# Substitutions in an antibody Fv against a YolD-like protein

A lone tryptophan, set in a strand among charged side chains, marked the site on the target, a YolD-like family protein from Paenibacillus. All structures and effects described here came from computation, and none was measured by experiment.

Target sequence: MKSSANRENEKLAKVLSEALQDQKFIILKIYDENGDRQITGLITQIDQEFRRLKVSHEDGIDWIPLDDLLSAEIAINYTESFN

Starting Fv: VH: QVQLQQSGPELVKPGVSVKISCKASGYTFTSYDIYWVKQRPGQGLEWIGWIYIKDGSTKYNEKFKGKATLTADTSSSTASMQLSSLTSEDSAVYFCARDSPFGLEYWGQGTSVTVSS VL: DIVLTQSPASLAVSLGQRATISCRASESLSLGNVNYLNWYQQKPGQPPKLLIYRASNLASGIPARFSGSGSRTDFTLTINPVEADDVATYYCQQDLSDPWTFGSGTKLEIK

Predicted structure:
Amino acid sequence: MKSSANRENEKLAKVLSEALQDQKFIILKIYDENGDRQITGLITQIDQEFRRLKVSHEDGIDWIPLDDLLSAEIAINYTESFN
Amino acid sequence: QVQLQQSGPELVKPGVSVKISCKASGYTFTSYDIYWVKQRPGQGLEWIGWIYIKDGSTKYNEKFKGKATLTADTSSSTASMQLSSLTSEDSAVYFCARDSPFGLEYWGQGTSVTVSS
Amino acid sequence: DIVLTQSPASLAVSLGQRATISCRASESLSLGNVNYLNWYQQKPGQPPKLLIYRASNLASGIPARFSGSGSRTDFTLTINPVEADDVATYYCQQDLSDPWTFGSGTKLEIK
Repeated sequence: MKSSANRENEKLAKVLSEALQDQKFIILKIYDENGDRQITGLITQIDQEFRRLKVSHEDGIDWIPLDDLLSAEIAINYTESFN
Repeated sequence: QVQLQQSGPELVKPGVSVKISCKASGYTFTSYDIYWVKQRPGQGLEWIGWIYIKDGSTKYNEKFKGKATLTADTSSSTASMQLSSLTSEDSAVYFCARDSPFGLEYWGQGTSVTVSS
Repeated sequence: DIVLTQSPASLAVSLGQRATISCRASESLSLGNVNYLNWYQQKPGQPPKLLIYRASNLASGIPARFSGSGSRTDFTLTINPVEADDVATYYCQQDLSDPWTFGSGTKLEIK
């Protein structure tokens, strides 16, 4: 059987893959030393060399290190216009 | 309105370096990437690399590693590209562009670099 | 590197007629339902201008007479009807895989 950490990583990977492939808005919780952050937007690029996700939203972009990603879920009924 | 204003034309000798600047206005400079693109006369476009302004991290087309160095100065809202050890192959128009969620929507006017012996 | 092959290299079209420009990729540009193929217009002395992103989406401020279609490896830019302002070179560009690459360009002229 797979470990608990392995199952958690598989769940995260599945949500990220769905959001990327279907271009769905996603809610990410991100580790920060000053308290966890939440970002909502579209995953518009993956940088595998530096292991980062580009999350695009109304006010710009954020490159999120995969190692800082705590959780992900599909955002339901979310609407955003890009600048 | 979003604007990217590039520095003026450069006429330089082989073997030296040149720095091209790209001054941004009309948006939050630290919130976007700046991309750099090369176009030689009568030829297509080549992606050089990009810089994430928020943290200064860069990514380069392997072809331009060692040739191009991307930097940014957030206090002046200016991205820069230094081209080193210039040869005639480096004679081109160089563009900066700000990303959008999809594609490159905002471009500078271009900077012509001419390397002459 | 993903090679983008454009055809024709140049074409001449009468005002009011349809222009079609092809772009073929050496590898699929699809990831899921998204095709990572953009189209740019460039006039002499000007920077490129984004026309179409993700194969078929019209960029902001671009007239509806521009449209994009295709998927995977085969893509088309259509201009209908062609107007005098459309004299330019058109480039496809992929942003799926590093390094990002551009097609060799298609020059459009009015005959």

Numbering is sequential along each chain. Binder residues are marked HC (heavy chain) or LC (light chain), and unmarked residues belong to the target. At the start, the HC loops covered W63, I61 and nearby charges and reached the terminal F82 and N83, while the LC met the end of a helix at L20 and Q21. Each trial was compared with the parent, the best design up to that point.

Trial 1. What D to E at HC position 99 and S to L at HC position 100 did to predicted binding was strengthen it. In CDR-H3, the longer acid kept the salt bridge to target K54, and leucine rested against N83, where serine had only grazed K54. HC D33 and HC Y35 also bonded to K54, so fuller pairing of this lysine, the added packing or both may have helped. Both substitutions were carried forward.

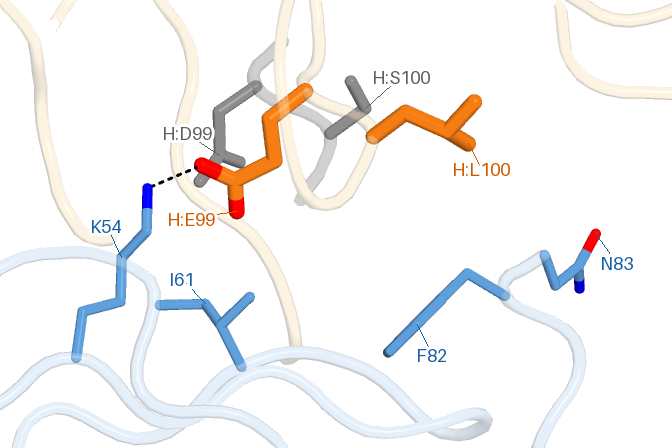
HC D99E and S100L near target K54, I61, F82 and N83, with old side chains gray, new ones orange and target residues blue. Only one of the repeated predictions is pictured each time, with dashes for its possible hydrogen bonds; only those that persist from model to model count as bonds in the text.

Trial 2. S to E at HC position 57 and G to L at LC position 32 seemed to diminish predicted affinity. A hydrogen bond to R52 became a salt bridge, and the leucine reached S17 and L20. However, HC K59 lost E49, LC L31 left L20, and LC N33 lost its backbone bond to Q21, which together may have outweighed the gains. The parent stayed.

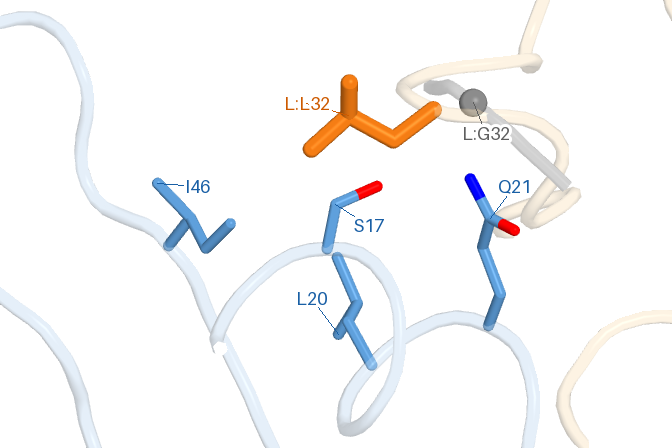
LC G32L near target S17, L20, Q21 and I46, with the old binder laid onto the new pose.

Trial 3. D to E at HC position 33, S to E at HC position 57 and P to A at HC position 101 were worth a look, because they impaired modelled binding. Locally, little seemed amiss: HC E33 added contact with I61, HC E57 paired with R52, and alanine still touched F82. The cost may have arisen at HC K59, which lost its salt bridges to both D47 and E49. The set was dropped.

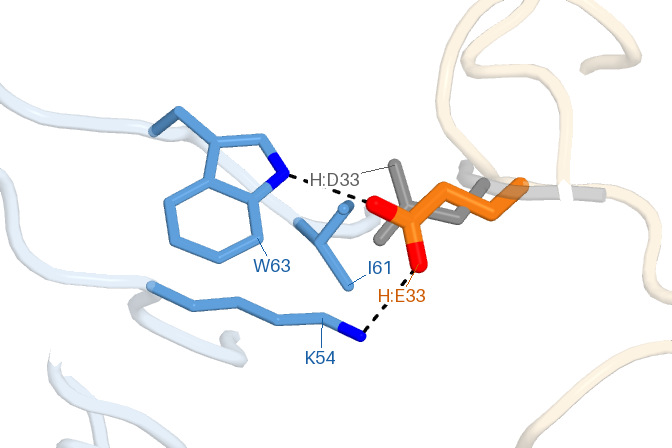
HC D33E near target K54, I61 and W63.

Trial 4. The change of K to E at HC position 54, E to D at HC position 99 and Y to R at HC position 106 hurt predicted binding badly and was discarded. The complex could not be modelled reliably. Aspartate had already served at HC position 99, so a likelier cause was placing an acid where HC K54 had paired with the acidic D62, though the arginine could have contributed.

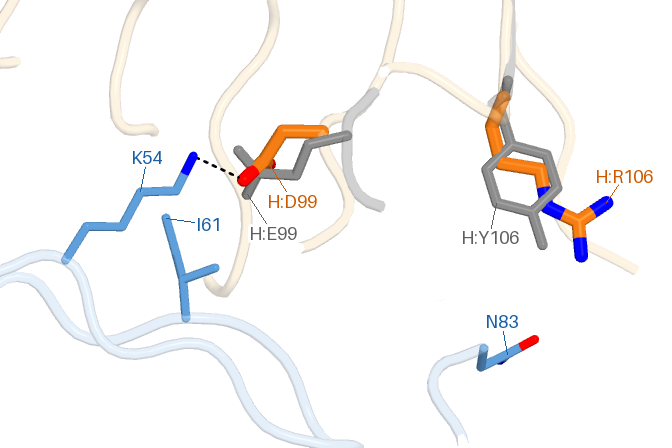
HC E99D and Y106R near target K54, I61 and N83.

Trial 5. What Y to F at HC position 32, E to Y at HC position 99 and V to L at LC position 34 did to computed binding was weaken it greatly. No dependable pose emerged, and the parent remained. The substitutions removed the acid that paired with target K54 and a hydroxyl suited to bonding the N83 backbone, and added bulk beside Q23. Any of these could have mattered.

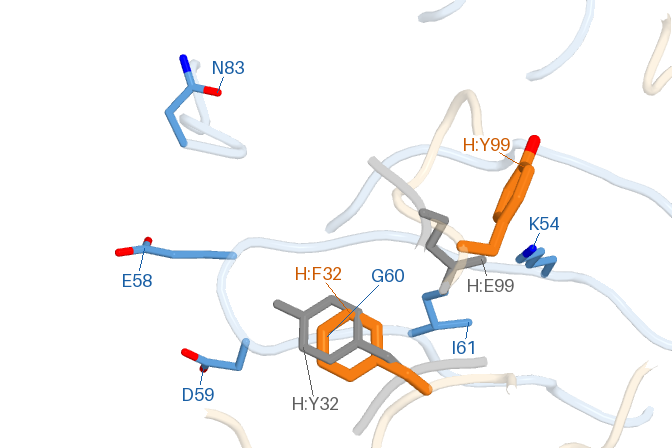
HC Y32F and E99Y near target K54, G60, I61 and N83.

Trial 6. D to E at HC position 33, L to S at HC position 100 and F to H at HC position 102 appeared to lower predicted affinity and were not kept. The acid held its partners, but serine gave up N83, and histidine lost the phenylalanine's packing against Q23, L42 and T44. Polar side chains probably covered these surfaces less well. HC K59 again lost its salt bridges.

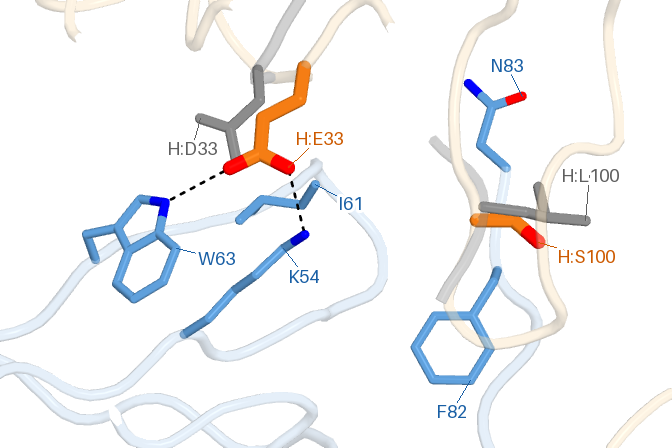
HC D33E and L100S near target K54, W63, F82 and N83.

Trial 7. D to Q at HC position 33, F to P at HC position 102 and V to Y at LC position 34 merited a look, because they impaired predicted binding. Neutral glutamine bonded to W63 but could not form the K54 salt bridge, and proline made no lasting contact. Tyrosine added packing against D22, while LC N33 lost its hydrogen bonds. The losses presumably dominated, and the parent stood.

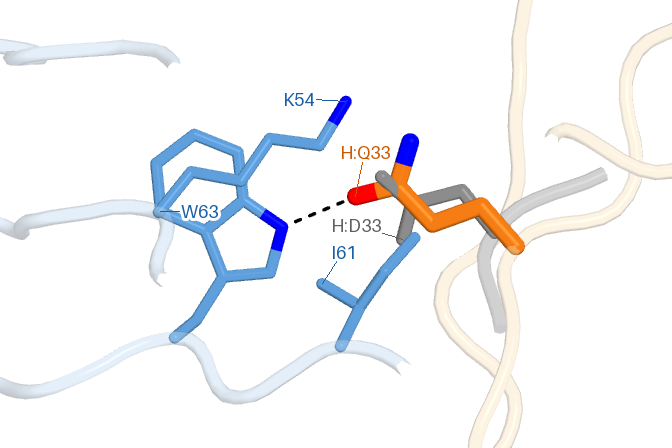
HC D33Q near target K54, I61 and W63.

Trial 8. The change of S to E at HC position 57, P to A at HC position 101 and Y to W at LC position 36 helped predicted binding. The broad indole lay against L20 and T44, which tyrosine had only brushed. Glutamate paired with R52, alanine kept F82, and HC K59 held its salt bridges. Tryptophan was a plausible contributor, but trial 3 also differed at HC position 33 and so did not isolate it. All three substitutions entered the parent.

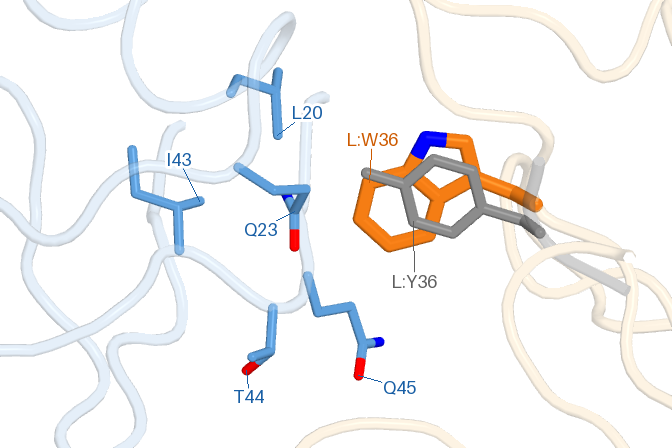
LC Y36W near target L20, Q23, T44 and Q45.

Trial 9. What Y to L at HC position 35, A to V at HC position 101 and F to L at HC position 102 did to modelled binding was weaken it sharply. The variant could not be placed with confidence and was dropped. Leucine could not reproduce the hydrogen bonds from HC Y35 to Q45 and K54, and may have fitted L42 and T44 less well than the flat ring of HC F102.

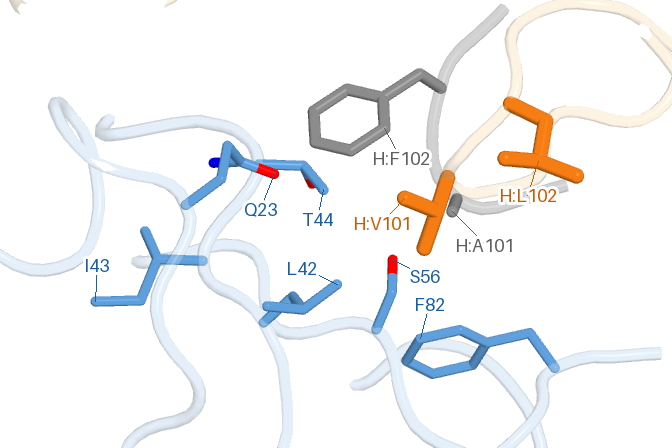
HC A101V and F102L near target Q23, L42, T44 and F82.

Trial 10. Y to T at HC position 32, L to P at HC position 100 and L to S at LC position 31 seemed to diminish predicted affinity severely. The old side chains had covered G60 and I61, F82 and N83, and L20, respectively. Shrinking them together probably removed too much packing, although the new pose was too uncertain to show it. The parent was retained.

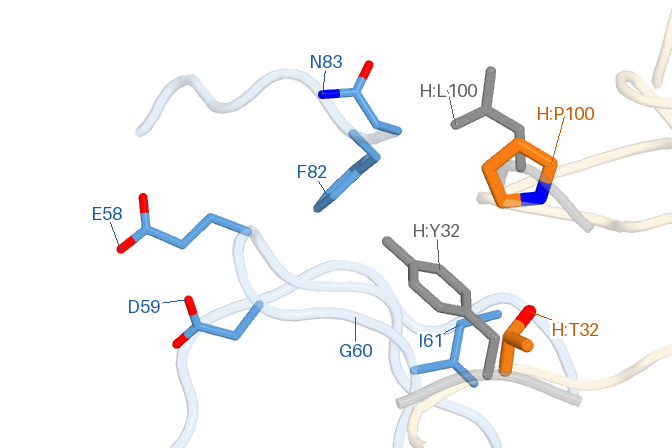
HC L100P and Y32T near target G60, I61, F82 and N83.

Trial 11. D to E at HC position 33, G to L at LC position 32 and A to E at LC position 59 were worth a look, because they improved computed binding. In this parent HC D33 bonded only to W63, whereas the longer glutamate also reached K54 and I61. Leucine settled against L20, and LC position 59 made no consistent contact either way. All three were kept. The first two had appeared in losing sets, suggesting that accompanying substitutions mattered.

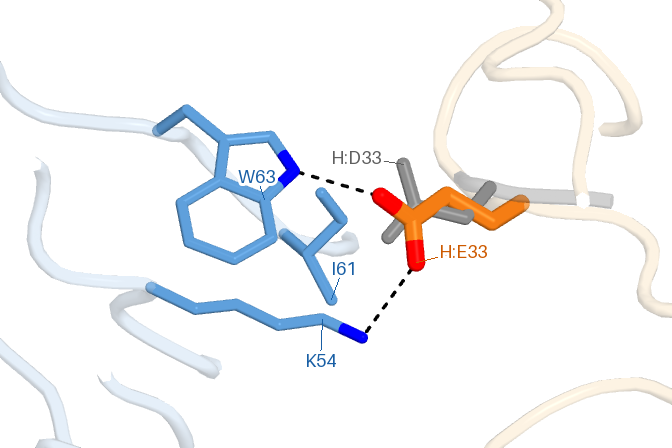
HC D33E near target K54, I61 and W63.

Trial 12. The change of G to R at HC position 26, L to N at HC position 100 and L to E at LC position 96 hurt predicted binding and was set aside. Arginine found no partner, asparagine lost the packing against F82 and N83, and HC F102 slipped from Q23 and T44. New hydrogen bonds from LC E96 to Q48 apparently could not compensate.

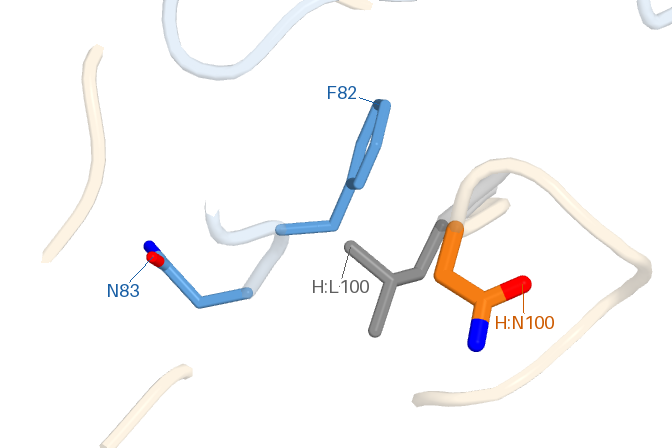
HC L100N near target F82 and N83.

Trial 13. What E to Q at HC position 33, L to P at LC position 31 and L to I at LC position 32 did to predicted binding was leave it about as it was. Glutamine kept I61 and W63 without the K54 salt bridge, proline let go of I46 and Q48, and isoleucine held L20 while adding a backbone bond to Q21. The lost contacts were perhaps dispensable or offset. The parent was unchanged.

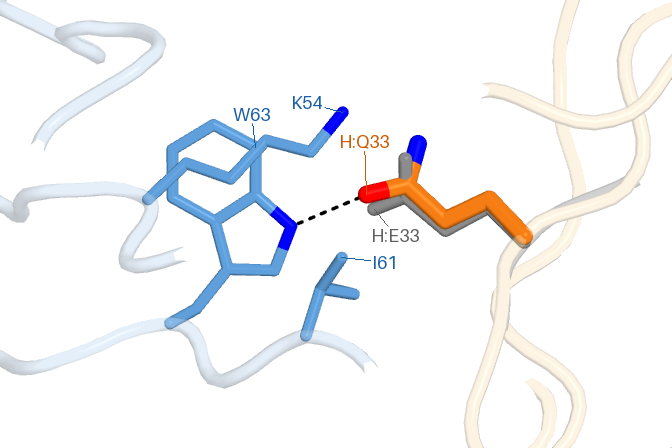
HC E33Q near target K54, I61 and W63.

Trial 14. E to D at HC position 99, L to F at LC position 32 and N to A at LC position 57 seemed to reduce modelled affinity and were not adopted. Aspartate formed a salt bridge with K54 but lost the packing against K54 and I61, and alanine gave up a hydrogen bond to Q23. Phenylalanine spread over S17, L20 and I46, apparently without making up the difference.

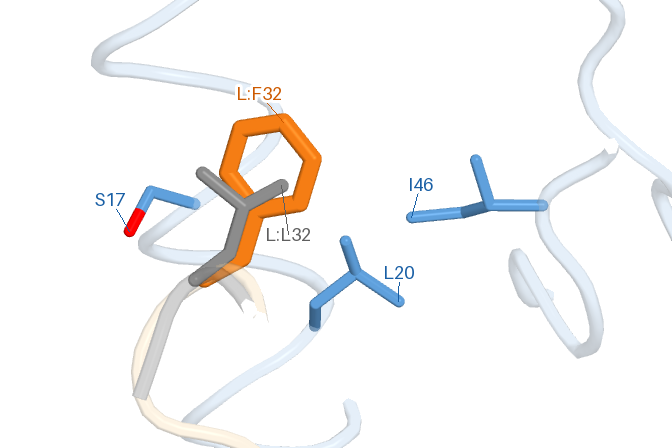
LC L32F near target S17, L20 and I46.

Trial 15. S to K at HC position 31, L to Y at HC position 100 and W to D at LC position 100 deserved a look, because they greatly impaired predicted binding. Lysine and tyrosine made new contacts around S56 to G60, while aspartate engaged nothing steadily. The backbone pairing of HC position 31 with I61 vanished, as did bonds from HC Y32 to G60 and HC Y35 to K54, suggesting that added bulk displaced CDR-H1. None was kept.

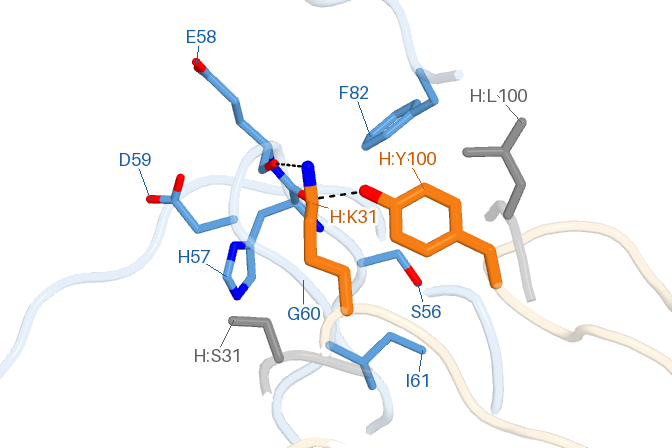
HC L100Y and S31K near target S56, E58, D59, G60, I61 and F82.

Trial 16. The change of V to D at LC position 34 and Y to F at LC position 53 was roughly neutral for predicted binding. Aspartate only skimmed L20, which valine had packed against, and the framework phenylalanine touched Q23 without the former hydrogen bond. New contacts from LC L32 to A13, L16 and S17 may have balanced these losses. The parent stayed.

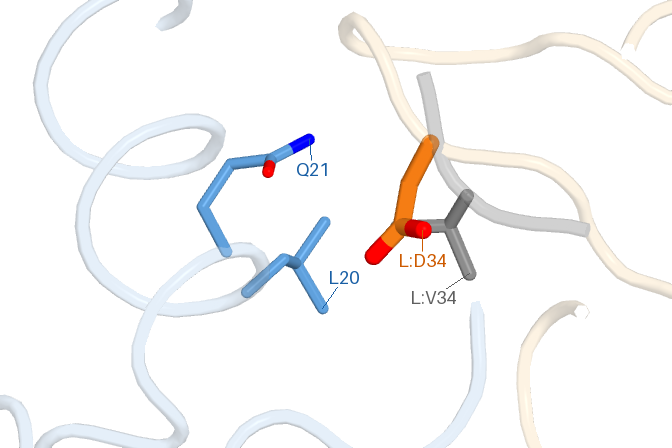
LC V34D near target L20 and Q21.

The best design came from trial 11 and was predicted to bind far better than the start, with a confidently modelled interface. It carried HC E33, E57, E99, L100 and A101, and LC L32, W36 and E59.

Final Fv: VH: QVQLQQSGPELVKPGVSVKISCKASGYTFTSYEIYWVKQRPGQGLEWIGWIYIKDGETKYNEKFKGKATLTADTSSSTASMQLSSLTSEDSAVYFCARELAFGLEYWGQGTSVTVSS VL: DIVLTQSPASLAVSLGQRATISCRASESLSLLNVNWLNWYQQKPGQPPKLLIYRASNLESGIPARFSGSGSRTDFTLTINPVEADDVATYYCQQDLSDPWTFGSGTKLEIK

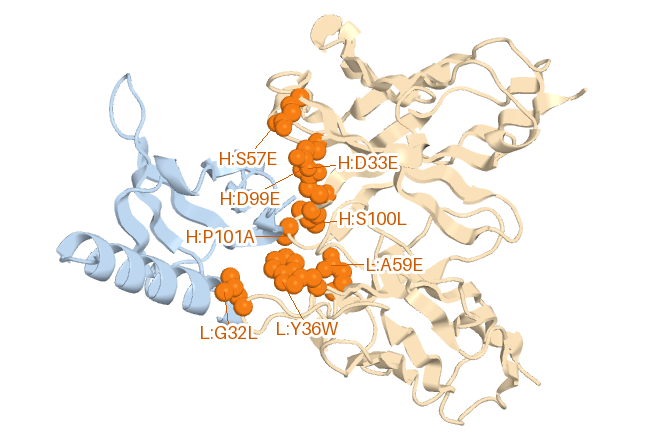
The final complex, with the target pale blue, the binder pale orange and side chains that differ from the start as orange spheres.

The predictions favored a binder that surrounded target K54, I61 and W63 with glutamate at HC position 99, glutamate or perhaps glutamine at HC position 33, and tyrosines at HC positions 32, 35 and 52. Around that core, they favored complementary charges: HC K54 facing D62, HC E57 facing R52 and HC K59 facing D47. Nonpolar side chains suited the remaining surfaces, with HC L100 against F82 and N83, HC F102 against L42 and T44, and LC W36 and an aliphatic residue at LC position 32 against L20.

The predictions disfavored sets that reversed the charge facing D62, put polar residues or proline at HC positions 100 or 102, or disturbed the CDR-H1 hydrogen bonds. Because substitutions always came in groups, each preference remained an inference.